# Fitting a nanobody to a DUF600 family protein

The binder covers a surface made of one helix, the loop after it, and neighbouring strands that offer aromatic side chains. This surface belongs to a DUF600 family protein from Anaeromicropila populeti, and the binder is a 117-residue nanobody. All structures and outcomes here come from computer prediction, so real binding may differ.

Target sequence: MVKESRLSKFYKDIAEKVDSIIPVEWSQLAVYAEIEEKASVSFYFYSTYDSKIYECYSIPKEFGVSEEEYQSIMEDLLDLNSSMREEFIEEEEKPFTKYVFLLDSKWNYKMEFKYAKDDEESNLERVLLWEWEDFD

Starting binder: QVQLVESGGGLVQAGGSLRLSCAASGITISDFIMAWYRQDPGKQRALVARITTNGGAYYDDSVKGRFTISRDNAKNTVHLQMNSLKPEDTAVYYCNAFDFLSQTEYWGQGTQVTVSS

The predicted pose of the binder on its target:
Amino acid sequence: MVKESRLSKFYKDIAEKVDSIIPVEWSQLAVYAEIEEKASVSFYFYSTYDSKIYECYSIPKEFGVSEEEYQSIMEDLLDLNSSMREEFIEEEEKPFTKYVFLLDSKWNYKMEFKYAKDDEESNLERVLLWEWEDFD
Amino acid sequence: QVQLVESGGGLVQAGGSLRLSCAASGITISDFIMAWYRQDPGKQRALVARITTNGGAYYDDSVKGRFTISRDNAKNTVHLQMNSLKPEDTAVYYCNAFDFLSQTEYWGQGTQVTVSS
């Protein structure tokens, strides 16, 4: 069994990394990741600056963040995801193939690990539905 | 037992500067998201600035360019440099420490900042 204290360090690192590239005030965000044959990560956030939802790939164009800085952060997220999955493998636990990580501006979070045979939903649809339990 | 002790507040004329300090004991601030909040009478505390464990800083739009948050992990302190102060900056300022791992939050007792016109 992967220890929760070890996983929590990954959750902190993911949260701070995503926050570091969002150049405006945000209230809620969701990170969606897949890690099977090819790894991918994306996220969406609700901007309180202009009351809009943004996808991560729009950050360089919409806010003038350099493409180099953006790519570096996204690569760091992929590395974090790979390292986190290795913890499951080292503990001989079935490794996840996908996750959804929900985070709000008060740093409340929820992590949902998923496996290859689970149902498929668009990560945008899940973010918009906010599959949260009340943190308060 | 965790304590956050703010200092550096006081009375200053508009256009002046103050430097707030938050000395922490009972925690190692390098593991904490550190923040400064302000509270106006009858209102909830509002975030002014925060700095993550990796050093990423965020500022409320009203203070951007005038205030700077910084941490000194060696001295276990967090600072808020407040420049070009305005009367609307008058408030009680609170230090806040948040531990992401335990989801635990600590508050200081607050320090008054008063900016006269």

Residues are numbered sequentially along each chain, without an antibody numbering scheme. Each round mutates the binder and compares it with the current lead, the best design up to that point.

## CDR2 along the helix

### Round 1

Problem: Binder Gly56 has no steady contact with the target. Is Gly56 to Ser a neutral change?

Solution: No, it is predicted to be beneficial, and the variant becomes the current lead. Ser56 rests against target Ser20, probably filling a small gap that glycine leaves open.

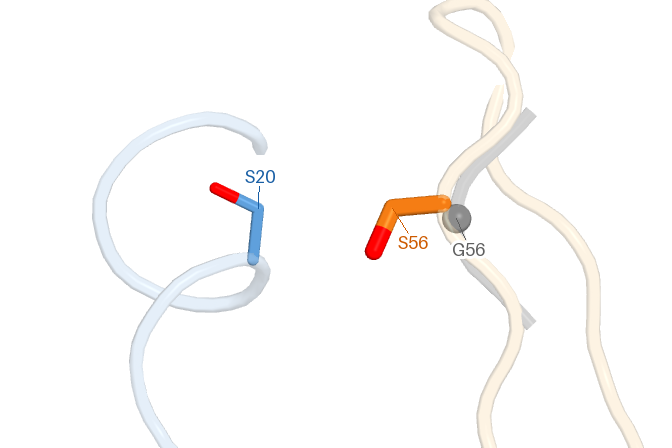
Gly56 to Ser beside target Ser20, with the old residue gray, the new one orange and the target blue. Here and below, any dashes link polar atoms that lie close in one sampled model; the text goes by what most predictions agree on, which may be fewer bonds.

### Round 2

Problem: Binder Thr53 hydrogen-bonds to target Lys12 and Glu16. What happens with Thr53 to His?

Solution: Predicted binding deteriorates sharply, and no reliable complex emerges. A bulky ring probably cannot reproduce the small hydroxyl's bonds to both charged residues.

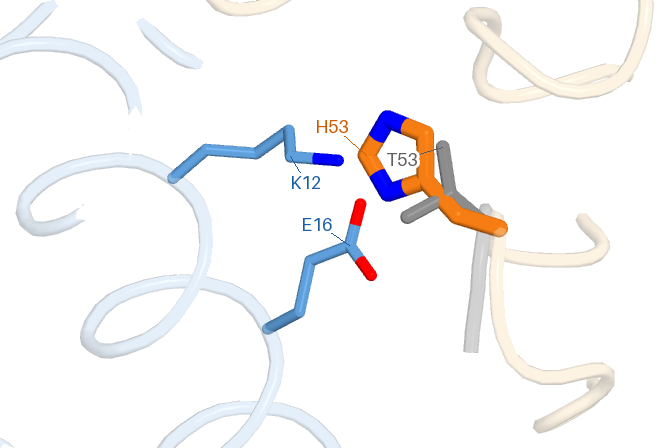
Thr53 to His, overlaid on the earlier pose, with target Lys12 and Glu16.

### Round 3

Problem: Binder Ser56 touches target Ser20, and Tyr58 lies against target Glu25. Do Ser56 to Glu and Tyr58 to His together hurt binding?

Solution: Yes, badly, according to the prediction. Glu56 still touches Ser20 and His58 hydrogen-bonds to target Asp19, but binder Thr53 and Asn54 lose their backbone bonds to target Glu16, and Thr52 leaves target Trp107. Extra negative charge near an acidic surface may displace the loop, though either mutation could be responsible.

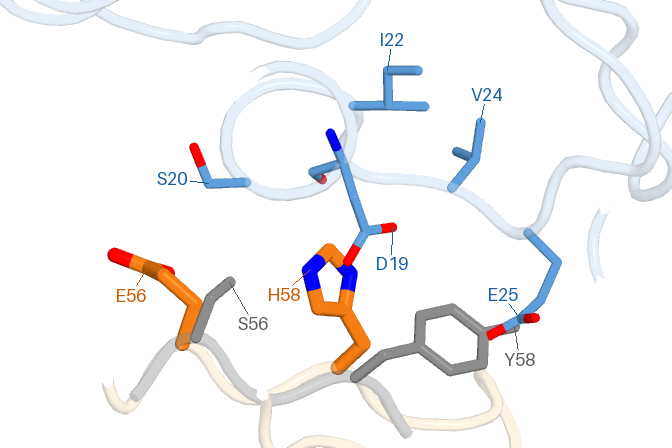
Ser56 to Glu and Tyr58 to His, with target Asp19, Ser20 and Glu25.

## CDR3 between helix and strands

### Round 4

Problem: Binder Phe98 packs against target Trp107, while Gln103 bonds to that residue's backbone and touches target Tyr109. Are Phe98 to Trp and Gln103 to Leu likely to hurt the interaction?

Solution: Yes, the expected loss is large, and the binder's placement becomes uncertain. Leucine's side chain cannot hydrogen-bond and tryptophan may crowd the site, but their effects cannot be separated.

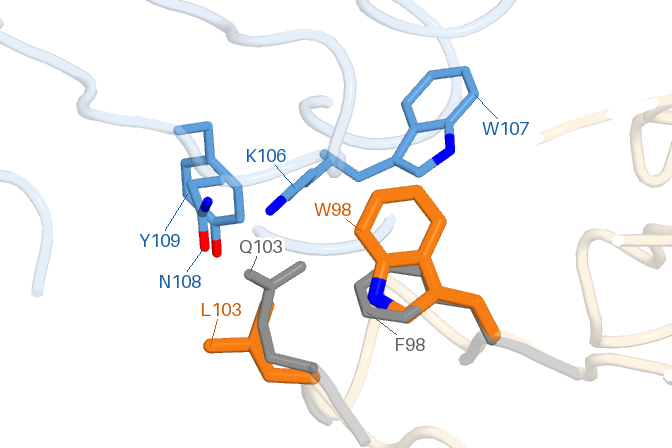
Phe98 to Trp and Gln103 to Leu, overlaid on the earlier pose, with target Trp107 and Tyr109.

### Round 5

Problem: Binder Asn54, in CDR2, makes a backbone bond to target Glu16, and Leu101 touches target Ser8, Lys9 and Lys12. Is combining Asn54 to Leu with Leu101 to Val neutral?

Solution: No, modelled binding improves, and both mutations enter the current lead. Leu54 keeps the bond and packs against target Glu16 and Lys17, while Val101 retains Ser8 and Lys9. Binder Thr53 gains packing with target Lys12 and Phe100 with target Leu103, although Asp61 leaves target Tyr49. The pair may seat both loops more snugly.

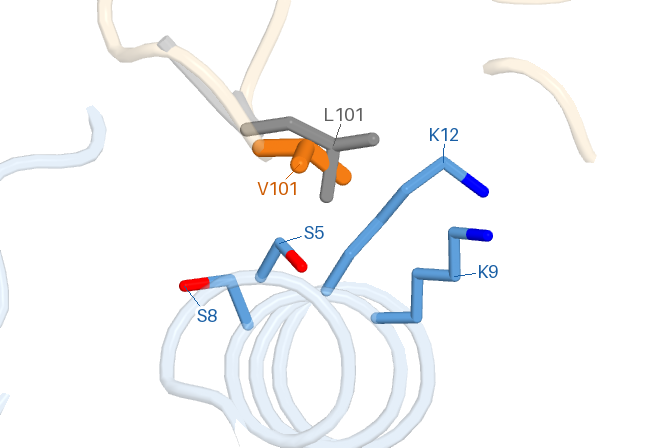
Leu101 to Val, with target Ser5, Ser8, Lys9 and Lys12.

### Round 6

Problem: Binder Phe98 leans on target Trp107. What happens with Phe98 to Asn?

Solution: Computed binding falls steeply. Asn98 only grazes target Lys106, and CDR2 loses packing with target Lys12 and Lys17. A short polar group is probably a poor substitute for ring-to-ring contact.

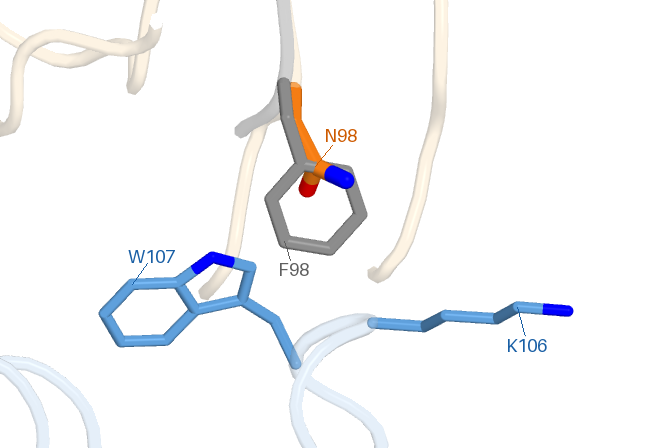
Phe98 to Asn, with target Lys106 and Trp107.

### Round 7

Problem: Does Phe98 to Tyr, at the same contact with target Trp107, hurt binding?

Solution: Yes, the predicted harm is large. Tyr98 keeps the packing and adds a hydrogen bond to the Trp107 backbone, while binder Thr53 loses packing with target Lys12. These contacts do not explain so large a drop.

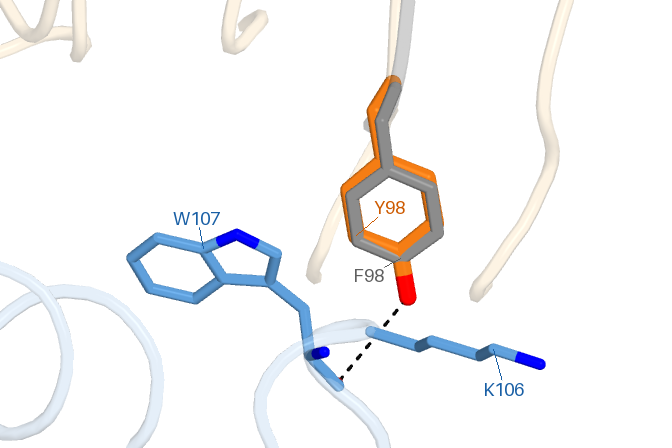
Phe98 to Tyr, with target Lys106 and Trp107.

### Round 8

Problem: Binder Val101 touches target Ser8 and Lys9, and Gln103 meets target Trp107 and Tyr109. Are Val101 to Ser and Gln103 to Leu likely to hurt?

Solution: Yes, binding is expected to suffer greatly, and the model finds no dependable arrangement. As in round 4, removing glutamine's hydrogen bond is a suspect, but serine also offers less nonpolar surface than valine.

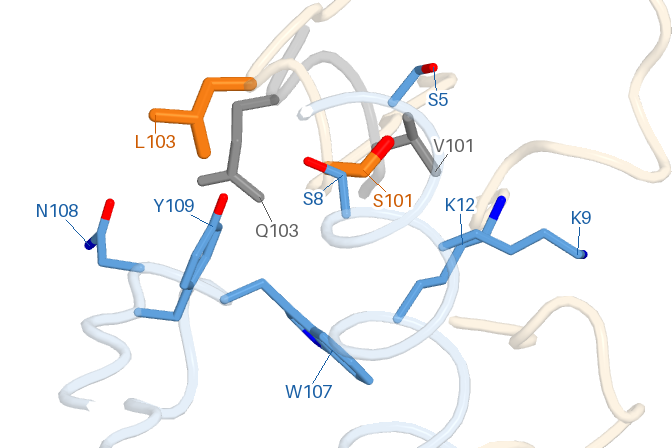
Val101 to Ser and Gln103 to Leu, with target Ser8, Lys9, Trp107 and Tyr109.

## Around target Trp107

### Round 9

Problem: Binder Arg50 forms a salt bridge with target Asp19 and lies against Trp107, while Ser56 touches target Ser20. Are Arg50 to Lys and Ser56 to Gln jointly neutral?

Solution: No, they are predicted to be very detrimental, leaving the binder without a clear position. Lysine keeps the charge but lacks arginine's flat end group, which may serve both partners. The longer Gln56 could also contribute.

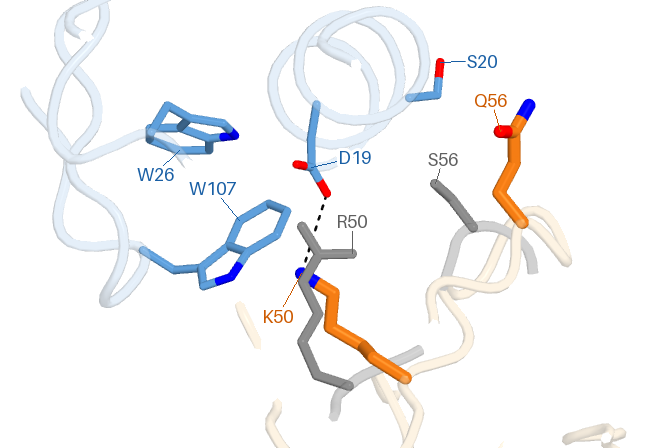
Arg50 to Lys and Ser56 to Gln, with target Asp19, Ser20 and Trp107.

### Round 10

Problem: Binder Thr52 touches target Glu16 and Trp107, and Phe98 also meets Trp107. What happens with Thr52 to Leu plus Phe98 to His?

Solution: Modelled binding becomes much worse, with no trustworthy complex. Given rounds 6 and 7, the more polar ring at 98 is the likelier cause, though this pair cannot establish that.

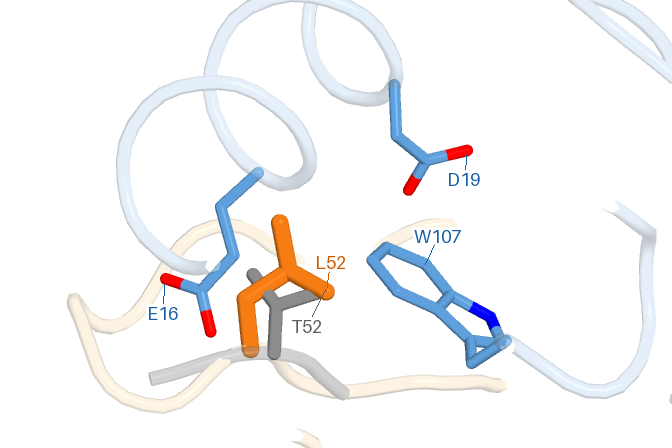
Thr52 to Leu, with target Glu16, Asp19 and Trp107.

### Round 11

Problem: Binder Ser56 touches target Ser20, and Phe100 sits among target Tyr11, Lys12, Ala15, Leu103, Trp107 and Tyr109. Do Ser56 to Asp and Phe100 to Gly hurt?

Solution: Yes, predicted binding drops severely, and the docking is unresolved. Glycine would leave that largely nonpolar pocket empty, and aspartate adds charge near an acidic patch, so both may matter.

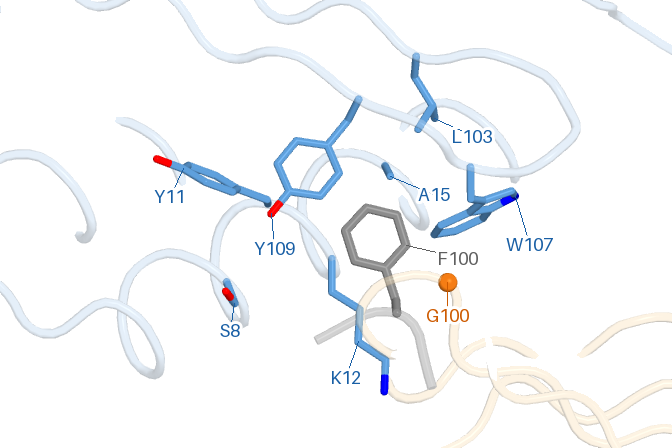
Phe100 to Gly, with target Tyr11, Lys12, Ala15, Leu103, Trp107 and Tyr109.

### Round 12

Problem: Binder Phe100 occupies the pocket between the target's helix and strands. Is Phe100 to Tyr likely to hurt?

Solution: Yes, a major loss is expected, and no convincing pose appears. The pocket may lack room or a bonding partner for the added hydroxyl.

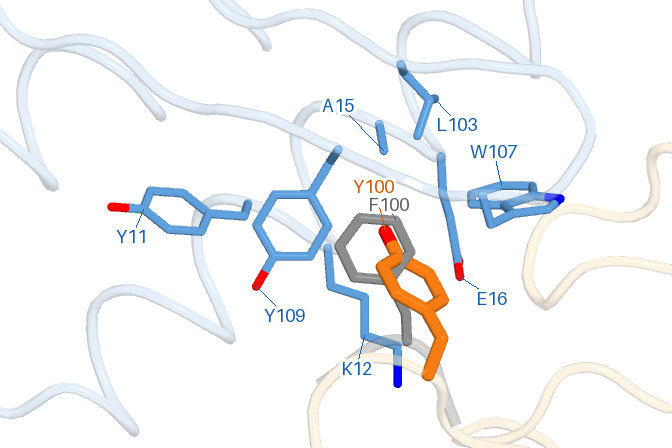
Phe100 to Tyr, with target Tyr11, Ala15, Leu103, Trp107 and Tyr109.

### Round 13

Problem: Is Phe100 to Leu, in that same pocket beside target Tyr11 and Trp107, neutral?

Solution: No, it is computed to be highly detrimental, and the pose is again uncertain. Being hydrophobic seems insufficient, perhaps because the pocket needs a flat ring's shape and reach.

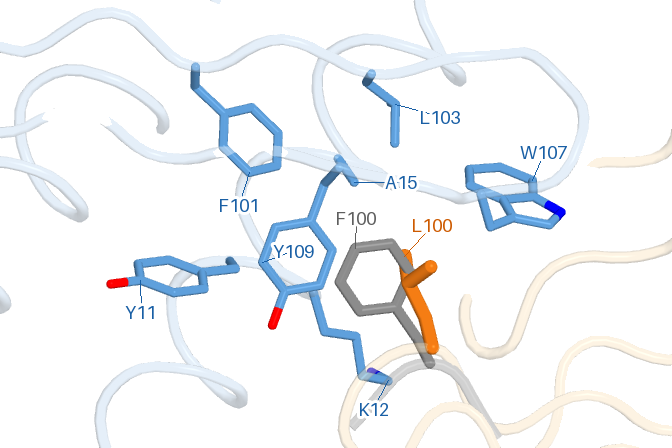
Phe100 to Leu, overlaid on the earlier pose, with target Tyr11, Leu103, Trp107 and Tyr109.

## From the acidic edge to the pocket

### Round 14

Problem: Binder Thr52 touches target Glu16 and Trp107, and Tyr58 touches target Glu25. What happens with Thr52 to Leu plus Tyr58 to Phe?

Solution: Predicted binding stays about level, so neither is kept. Leu52 additionally reaches target Asp19 and Ser20, and Phe58 adds target Val24, but binder Asp60 now sits near the like-charged Glu25. Repulsion may offset the extra packing. Leucine's tolerance here points further toward His98 as the trouble in round 10.

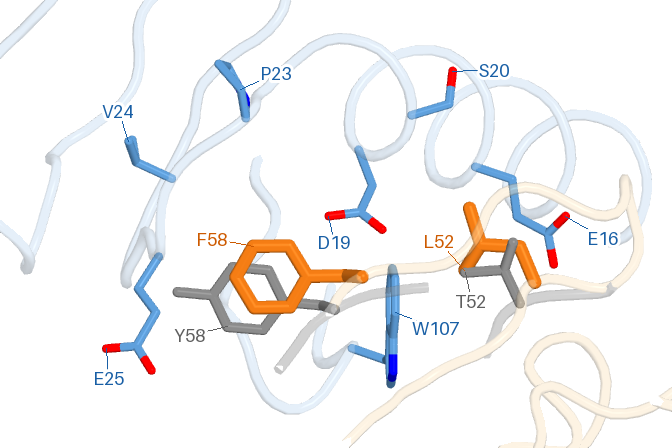
Thr52 to Leu and Tyr58 to Phe, with target Glu16, Asp19, Ser20, Val24, Glu25 and Trp107.

### Round 15

Problem: Binder Leu54 contacts target Glu16 and Lys17, and Tyr58 rests on target Glu25. Do Leu54 to Ile and Tyr58 to Gly hurt?

Solution: No, they are predicted to help, and both join the current lead. Ile54 keeps its bond and packing with Glu16 but leaves Lys17. Gly58 scarcely meets Glu25, which now hydrogen-bonds to the backbone of binder Tyr59. Removing the ring may allow a closer approach, although neither mutation is tested alone.

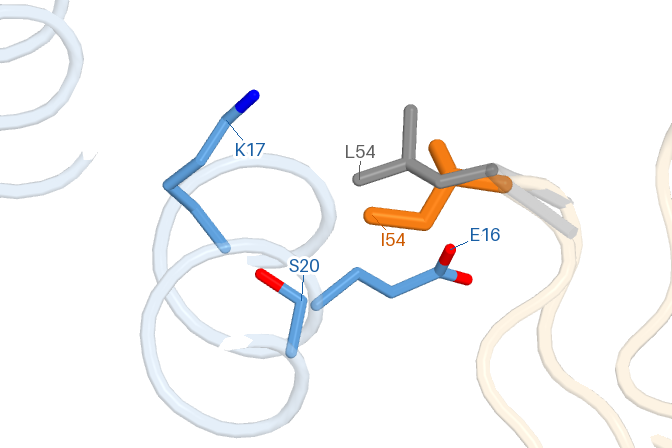
Leu54 to Ile, with target Glu16, Lys17 and Ser20.

### Round 16

Problem: Binder Ile33, in CDR1, touches target Trp107, and Phe100 fills the adjoining pocket. Are Ile33 to Val and Phe100 to Tyr likely to hurt?

Solution: Yes, modelled binding is far poorer, with no settled placement. Tyr100 alone has this effect in round 12, so little can be learned about Val33.

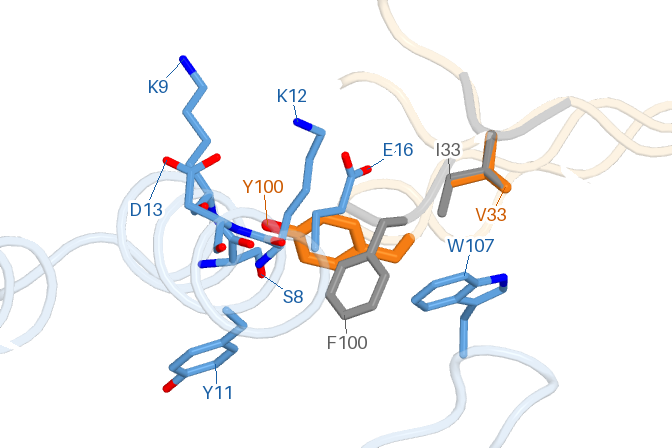
Ile33 to Val and Phe100 to Tyr, overlaid on the earlier pose, with target Tyr11, Lys12 and Trp107.

### Round 17

Problem: Binder Phe100 reaches from target Ala15 to Tyr109. Is Phe100 to Val neutral?

Solution: No, the predicted loss is heavy, and the complex cannot be modelled reliably. Valine, smaller even than leucine, probably leaves much of the pocket unfilled.

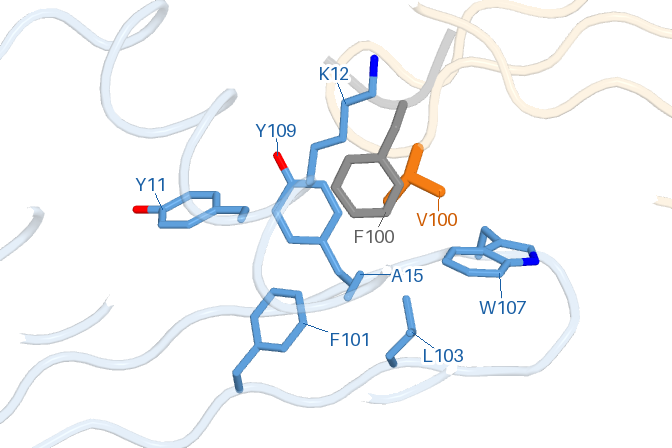
Phe100 to Val, with target Tyr11, Ala15, Leu103, Trp107 and Tyr109.

### Round 18

Problem: Binder Thr52 touches target Glu16 and Trp107, while Gly58 just brushes target Glu25. What happens with Thr52 to Glu plus Gly58 to Tyr?

Solution: Computed binding deteriorates greatly. Glu52 leaves Trp107 and presses against the negative target residues Glu16 and Asp19. Tyr58 packs against Glu25, binder Asp60 nears that same acid, and the Tyr59 backbone bond disappears. Binder Thr53 also loses target Lys12. Charge repulsion is a likely cause, possibly compounded by the restored ring.

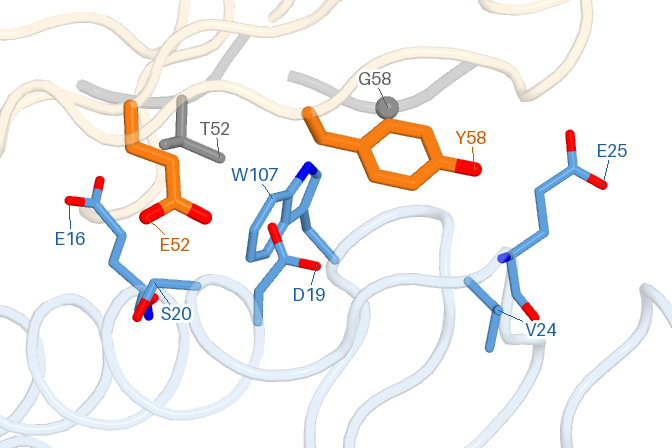
Thr52 to Glu and Gly58 to Tyr, with target Glu16, Asp19, Glu25 and Trp107.

## What this target wants from a binder

The best design comes from round 15. It differs from the start at Ile54, Ser56, Gly58 and Val101, has a confidently modelled interface, and is predicted to bind far better.

Final binder: QVQLVESGGGLVQAGGSLRLSCAASGITISDFIMAWYRQDPGKQRALVARITTIGSAGYDDSVKGRFTISRDNAKNTVHLQMNSLKPEDTAVYYCNAFDFVSQTEYWGQGTQVTVSS

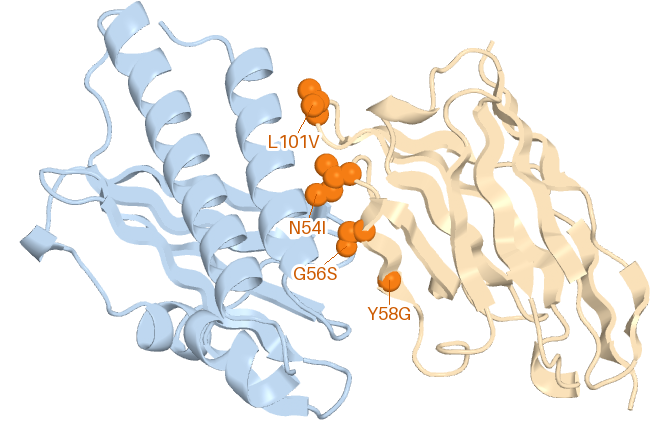
The final complex, with the target pale blue, the binder pale orange and the changed side chains as orange spheres.

The predictions favor phenylalanine at binder position 100, in the pocket between helix and strands, and at 98, against target Trp107. Even tyrosine fares much worse at both. Binder Thr53 is favored for its small hydroxyl between target Lys12 and Glu16. Ile33, Arg50 and Gln103 also contact Trp107, with Arg50 adding a salt bridge to target Asp19 and Gln103 a hydrogen bond. They look worth keeping, although they are only ever changed in pairs with other positions.

Around this core, the predictions favor serine at binder position 56 and, in the combinations tried, branched nonpolar residues at 54 and 101 and glycine at 58. Position 52 accepts threonine or, alongside Phe58, leucine. The modelled results argue against replacing either phenylalanine, enlarging Thr53, or bringing acidic side chains toward target Glu16, Asp19 and Glu25.